# Shaping an antibody interface against an acyl carrier protein

The target is an acyl carrier protein from an unclassified Streptomyces, possibly one domain of a longer chain. Its binding site is mostly helical, with a hydrophobic patch bordered by charged side chains and acidic loops.

Target sequence: MTMIANIDDLRAQIAGALEVEPEEVADEAHFTEELDFDSLMLLEVATRVEKKYGIPVDDVLVSGAQSLAELHAFVVSKTADESAA

The binder is an antibody Fv, numbered sequentially along each chain rather than by an antibody scheme.

Starting design: VH: DVQLQESGPSLVKPSQTLSLTCSVTGDSDDILFYSWIRKFPGNRLEYMGYVTSSGLTLYNPSLKSRISITRDTSKNQYYLDLNSVTTEDTATYYCANSKLSYWGQGTLVTVSA VL: DIVLTQSPATLSVTPGNSVSLSCRASQSRKRRLHWYQQKSHESPRLLIKAASTLMSGIPSRFSGSGSGTDFTLSINSVETEDFGMYFCQQGSDLPLTFGGGTKLEIK

All structures and outcomes here are model predictions, untested by experiment. Each variant is compared with the template, the best design so far, which begins as the starting design.

## The hydrophobic patch and light-chain CDR3

What happens with isoleucine in place of heavy-chain Phe33, tyrosine in place of heavy-chain Leu100 and leucine in place of light-chain Gly91? Predicted affinity is lower, and no reliable complex emerges. In the template, Phe33 covers target Leu40, Leu43 and Glu44, Leu100 meets Leu40, and the Gly91 backbone hydrogen-bonds to target Ser39. Reshaping all three may spoil a close fit.

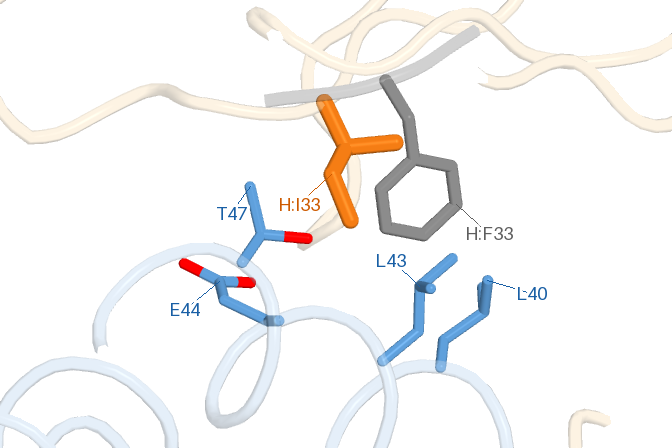
Isoleucine in place of heavy-chain Phe33 near target Leu40, Leu43 and Glu44, with the old side chain gray, the new one orange and target residues blue. The close-ups each come from a single predicted structure, whose polar contacts are dashed; some don't hold up in repeat predictions, and the text doesn't count them.

How about valine in place of heavy-chain Leu32, glutamate in place of heavy-chain Thr52 and alanine in place of light-chain Gly91? This set is predicted to weaken binding, leaving the pose uncertain. Leu32 ordinarily rests against target Thr47 and Arg48, and Thr52 against Leu43. A shorter side chain at the first and a charge beside leucine at the second could both be costly.

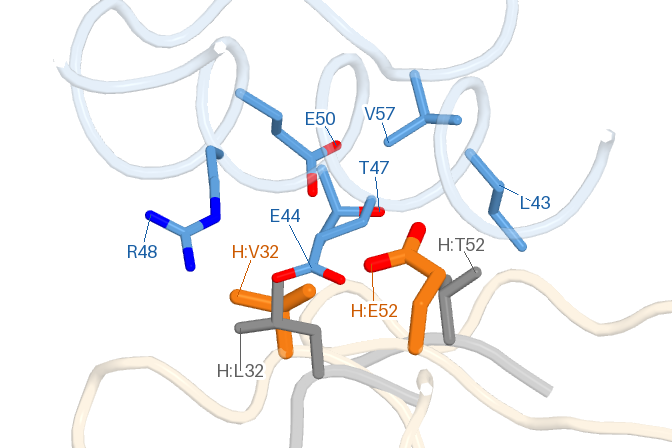
Valine and glutamate in place of heavy-chain Leu32 and Thr52, near target Leu43, Thr47 and Arg48.

What follows from isoleucine in place of heavy-chain Tyr50, glycine in place of heavy-chain Ser53 and asparagine in place of light-chain Gly91? Predicted affinity is about the same. Ile50 still meets target Leu43, now joined by heavy-chain Leu58, while Ser53 had little contact to lose. Asn91 gives up the bonds to target Ser39, and light-chain His34 loses its bond to Asp38. The added packing may offset these losses.

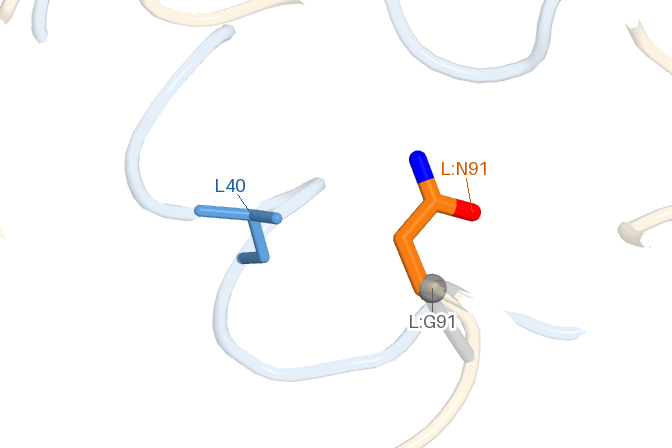
Asparagine in place of light-chain Gly91 near target Leu40, with the old binder laid onto the new pose.

Suppose glycine in place of heavy-chain Ser53 comes with leucine in place of heavy-chain Ser98 and aspartate in place of light-chain Gly91? The variant is less likely to bind, by the model, which cannot place it with confidence. Both serines only graze the target in the template, so suspicion falls on position 91, although Leu98 could also crowd the interface.

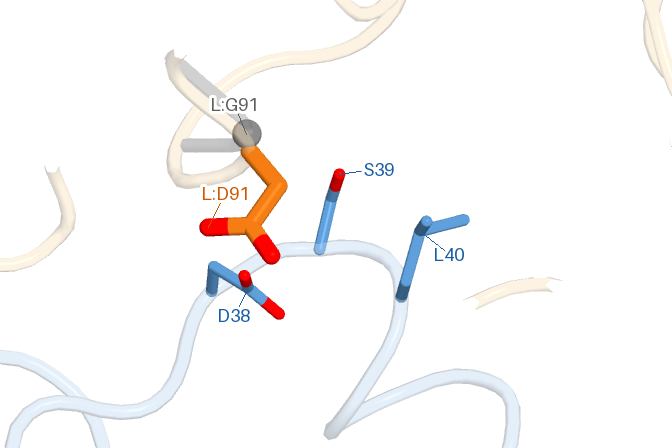
Aspartate in place of light-chain Gly91 near target Asp38, Ser39 and Leu40, with the variant laid onto the template's pose.

What does aspartate in place of light-chain Gly91 do alone? It is predicted to weaken binding, again without a dependable pose. The backbone here normally bonds to target Ser39, so a carboxylate would lie near target Asp38 and Leu40. Charge repulsion and poor solvation are plausible causes.

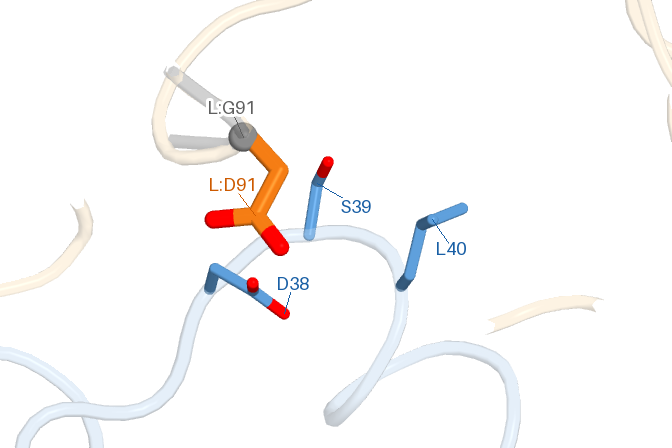
The lone substitution of aspartate for light-chain Gly91 near target Asp38, Ser39 and Leu40, with the variant laid onto the template's pose.

## Around the central helix

What comes of leucine in place of heavy-chain Phe33, glutamine in place of heavy-chain Lys99 and asparagine in place of light-chain Arg31? Predicted binding hardly changes. Leu33 keeps only target Leu43, and heavy-chain Leu100 loses Leu40. Gln99 trades a salt bridge with target Glu44 for a hydrogen bond, touches Met41 instead of Glu19, and removes a positive charge near Arg48. Asn31 adds a hydrogen bond to target Asp36. Gains and losses seem to cancel.

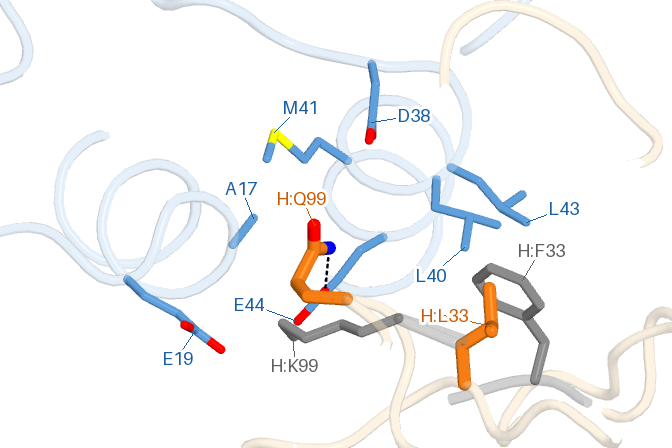
Glutamine and leucine in place of heavy-chain Lys99 and Phe33, near target Leu40, Met41, Leu43 and Glu44.

And methionine in place of heavy-chain Thr52, with asparagine in place of light-chain Arg31 and arginine in place of light-chain framework Lys49? Predicted affinity falls, and the docking becomes unreliable. Asn31 was tolerated in the previous combination, and Lys49 only brushes target Leu18 and Glu19. Methionine may be too long for the space beside target Leu43, though it is not tested alone.

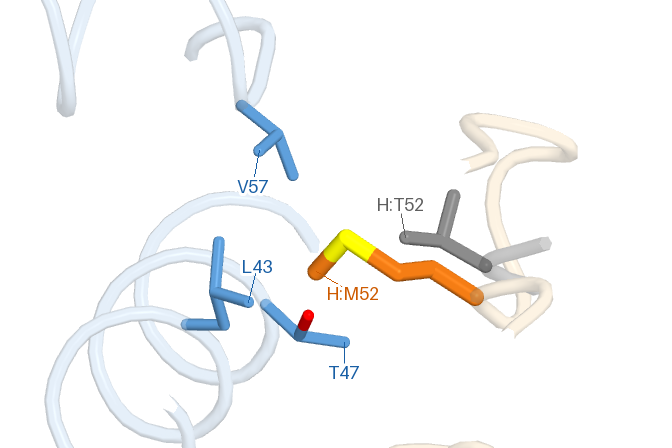
Methionine in place of heavy-chain Thr52, near target Leu43, Thr47 and Val57.

How does the heavy chain take proline in place of Leu32, threonine in place of Ser54 and tyrosine in place of Ser98? It is about as likely to bind, by the model, in a shifted pose. Pro32 loses target Thr47 and Arg48, Thr54 loses the hydrogen bond to Glu50, and contacts with Glu19, Leu40 and Val57 thin out. Apparently compensating, Tyr98 hydrogen-bonds to target Glu44, and heavy-chain Ile31 and Phe33 reach Thr47.

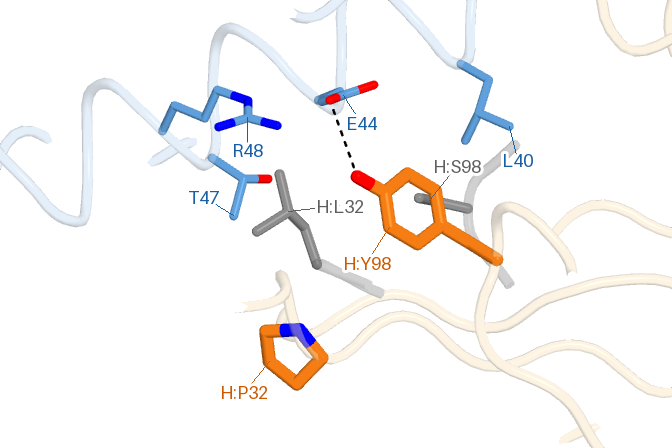
Tyrosine and proline in place of heavy-chain Ser98 and Leu32, near target Glu44, Thr47 and Arg48.

## The Asp38–Leu40 segment and the heavy-chain flank

Does phenylalanine in place of light-chain Leu94 matter? Predicted affinity stays level. Leucine only skims target Ser39, and the ring finds no lasting partner, so its hydrophobic surface seems to go unused. Heavy-chain Leu56 also slips from target Val57.

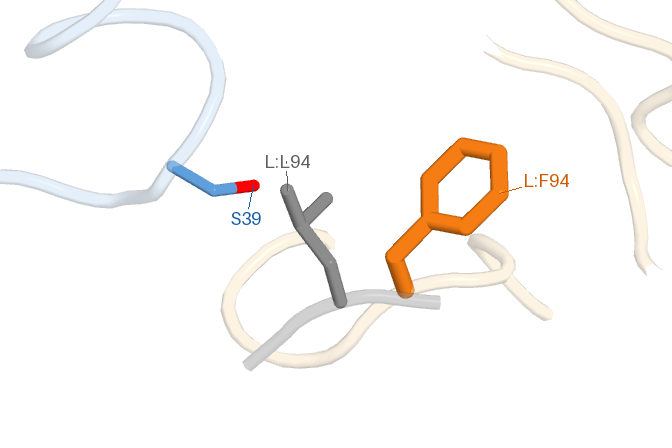
Phenylalanine in place of light-chain Leu94, near target Ser39.

What about tyrosine in place of heavy-chain Leu32, asparagine in place of light-chain Arg32 and alanine in place of light-chain Gly91? The trio is predicted to strengthen binding and becomes the template. Tyr32 extends the contact with target Thr47 and Arg48 to Glu44 and Lys51, as suits a broad ring lying along long side chains.

Asn32 retains target Asp38 but gives up arginine's contacts with Thr32 and Phe37. Ala91 keeps the backbone bonds to Ser39 and adds packing against Asp38 and Leu40, while light-chain Ser92 also bonds to Ser39. Alanine appeared in an earlier losing set, so the credit belongs to the combination.

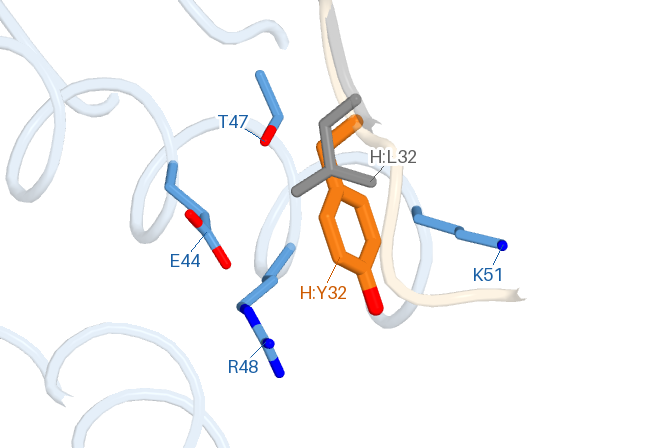
Tyrosine in place of heavy-chain Leu32, near target Glu44, Thr47, Arg48 and Lys51.

On this template, what does methionine in place of light-chain Leu94 do? Predicted binding is essentially unchanged, so leucine stays. Either flexible hydrophobic residue rests against target Ser39, and heavy-chain Tyr32 loses touch with Lys51 at no evident cost.

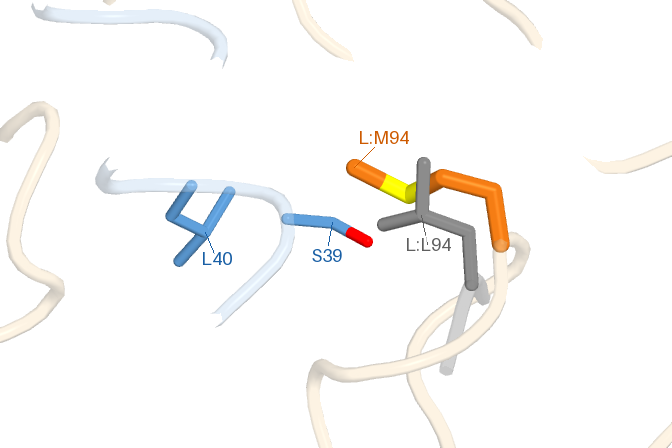
Methionine in place of light-chain Leu94, near target Ser39 and Leu40.

How does heavy-chain CDR2 respond to histidine in place of Ser53, lysine in place of Leu56 and glycine in place of Leu58? Predicted affinity is higher, and all three carry forward. Lys56 preserves the packing against target Val57 and Asp58 and adds a salt bridge to Asp58, one possible source of the gain. Positions 53 and 58 make no persistent contact before or after. Elsewhere, the heavy-chain Asp29 backbone bonds to target Lys51, while Ser98 loses a bond to Glu44.

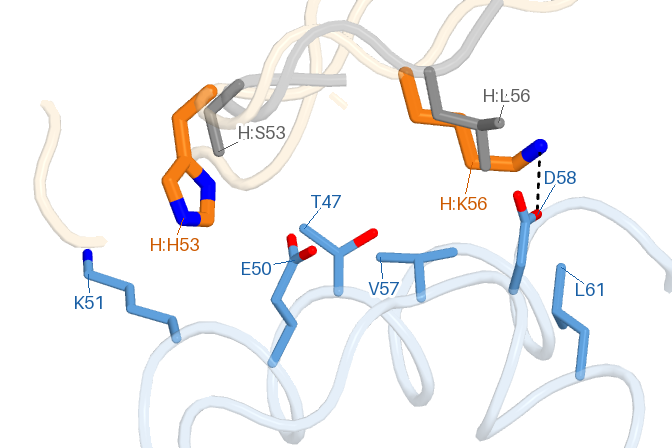
Lysine and histidine in place of heavy-chain Leu56 and Ser53, near target Glu50, Val57 and Asp58.

What is the effect of valine in place of light-chain Leu96? The variant is more likely to bind, by the model, and becomes the template. Both residues meet target Leu40, and heavy-chain Tyr32 lets go of Lys51. The smaller side chain may fit more comfortably, but the contacts do not explain the gain.

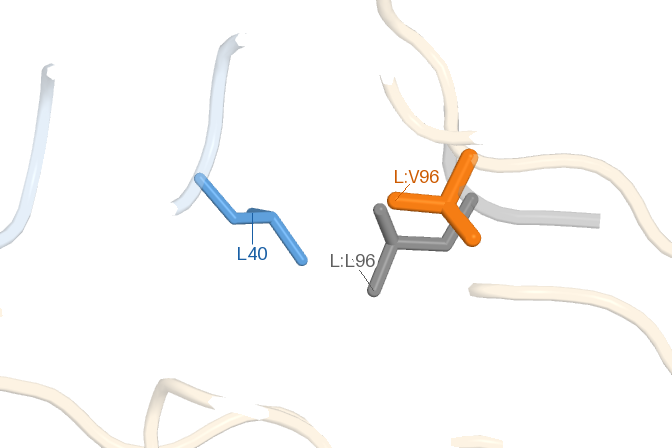
Valine in place of light-chain Leu96, near target Leu40.

## The acidic loops and the rim

Does arginine in place of light-chain Lys30 alter anything? Predicted affinity holds steady, and lysine is kept. A salt bridge with target Glu33 gives way to a hydrogen bond with the Thr32 backbone, apparently an even exchange.

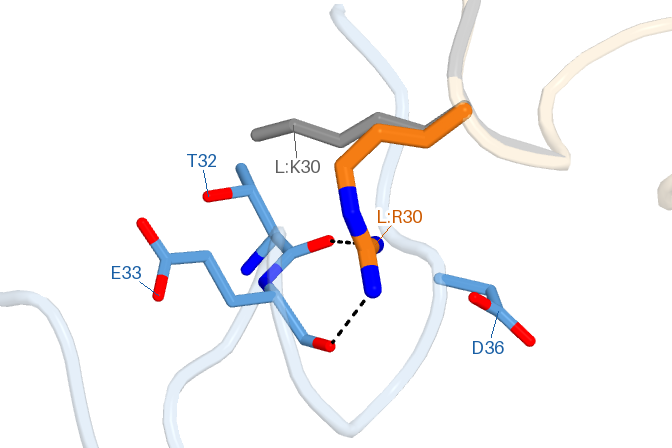
Arginine in place of light-chain Lys30, near target Thr32, Glu33 and Asp36.

What happens with lysine in place of heavy-chain Phe33, tyrosine in place of heavy-chain Lys56 and asparagine in place of light-chain Lys49? Predicted affinity is far lower, with no credible complex. Lys33 puts a charge where the ring covered target Leu40 and Leu43. The other substitutions remove the charges that pair with target Asp58 and Glu19, and Lys49 also bonds to the Leu18 backbone in this template. Burying a lysine probably hurts, but the effects are not separated.

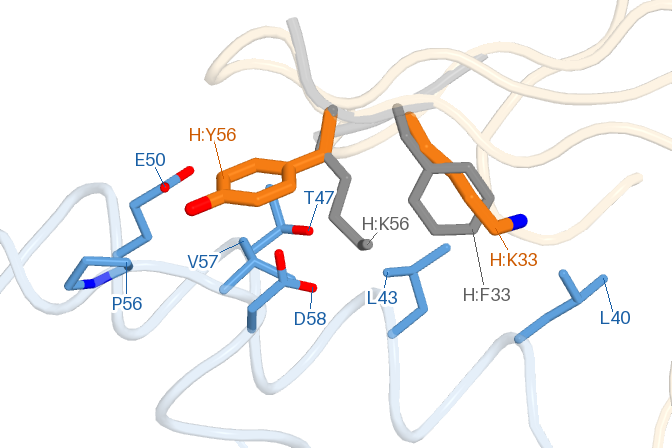
Tyrosine and lysine in place of heavy-chain Lys56 and Phe33, near target Leu40, Leu43, Val57 and Asp58, with the variant laid onto the template's pose.

How does tryptophan in place of light-chain Asn32 fare? It is predicted to weaken binding. The ring spreads over target Thr32, Asp36, Phe37 and Asp38, and heavy-chain Tyr32 regains Lys51, but asparagine's hydrogen bond to the Phe37 backbone, present in this template, is gone. This acidic loop seems to value a polar partner over extra coverage.

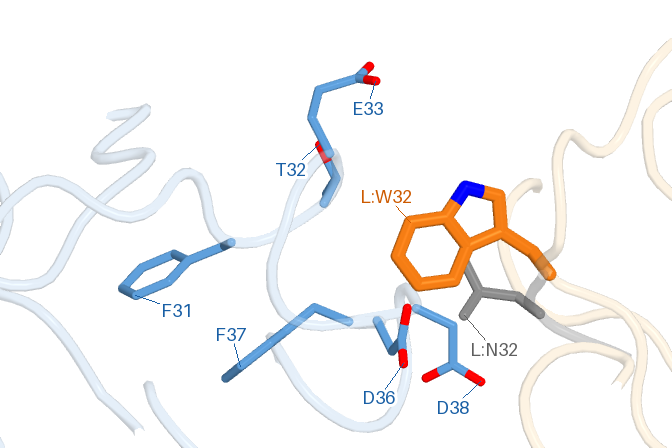
Tryptophan in place of light-chain Asn32, near target Thr32, Asp36, Phe37 and Asp38.

What results from phenylalanine in place of heavy-chain Tyr50, isoleucine in place of light-chain Arg29 and methionine in place of light-chain Leu94? Predicted affinity rises, making this the template. Phe50 still meets target Leu43, Met94 still meets Ser39, and position 29 stays off the target, so the contacts offer no explanation. Met94 alone was neutral earlier, and shedding a hydroxyl beside leucine might help.

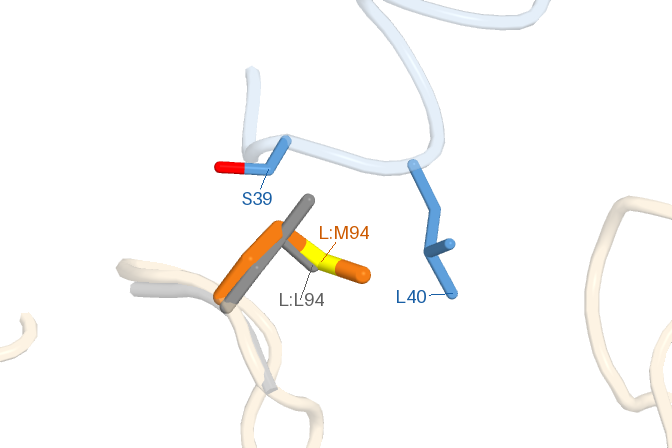
Methionine in place of light-chain Leu94, alongside target Ser39 and Leu40.

What does tyrosine in place of heavy-chain Lys56 do by itself? Predicted binding is about the same, so lysine remains. Tyrosine loses the salt bridge to target Asp58 but keeps the packing there and on Val57, and reaches Leu61. The bridge thus seems replaceable, which suggests that the earlier steep drop came from heavy-chain Lys33, light-chain Asn49 or the combination.

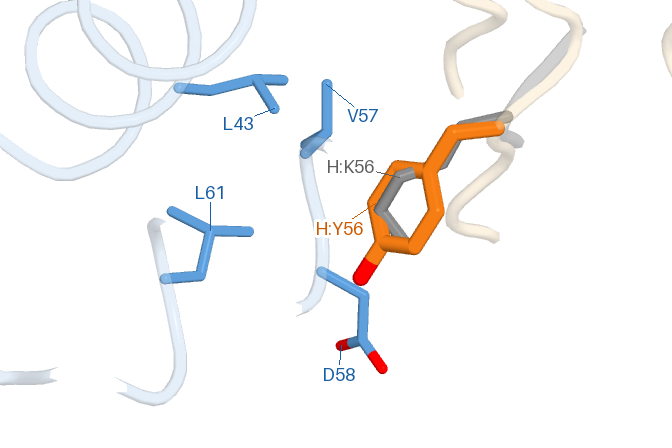
Tyrosine in place of heavy-chain Lys56, near target Val57, Asp58 and Leu61.

## The whole interface

The best design is the last template, with a confidently modelled interface and predicted binding far stronger than at the start. It carries heavy-chain Tyr32, Phe50, His53, Lys56 and Gly58, and light-chain Ile29, Asn32, Ala91, Met94 and Val96.

Final design: VH: DVQLQESGPSLVKPSQTLSLTCSVTGDSDDIYFYSWIRKFPGNRLEYMGFVTHSGKTGYNPSLKSRISITRDTSKNQYYLDLNSVTTEDTATYYCANSKLSYWGQGTLVTVSA VL: DIVLTQSPATLSVTPGNSVSLSCRASQSIKRNLHWYQQKSHESPRLLIKAASTLMSGIPSRFSGSGSGTDFTLSINSVETEDFGMYFCQQASDMPVTFGGGTKLEIK

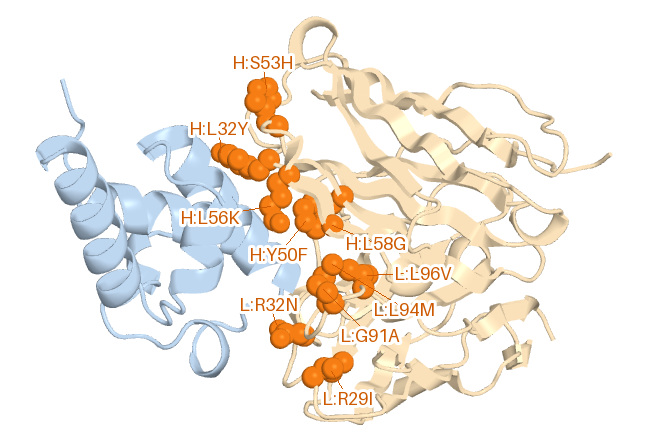
The final complex, with the target pale blue, the binder pale orange and side chains that differ from the start as orange spheres.

The predictions favor hydrophobic cover for target Leu40 and Leu43, from heavy-chain Phe33, Phe50 and Leu100 and a compact light-chain Val96. They favor a small residue at light-chain 91, whose backbone bonds to Ser39, and a broad heavy-chain Tyr32 along Glu44, Thr47 and Arg48, hydrogen-bonded to the arginine.

Around this core, the favored design offers polar partners. Light-chain Asn32 and His34 bond to the target's Phe37 backbone and Asp38, and heavy-chain Ser54 to Glu50. Light-chain Lys30, Arg31 and Lys49 pair with target Glu33, Asp36 and Glu19, and heavy-chain Lys99 with Glu44. Several of these tolerate alternatives, and heavy-chain 56 accepts lysine or tyrosine.

The clearest things to avoid, by the model, are aspartate at light-chain 91 and tryptophan at light-chain 32. Charge at heavy-chain 33, and long or charged side chains at heavy-chain 52, also look unfavorable, though that evidence comes only from combined substitutions.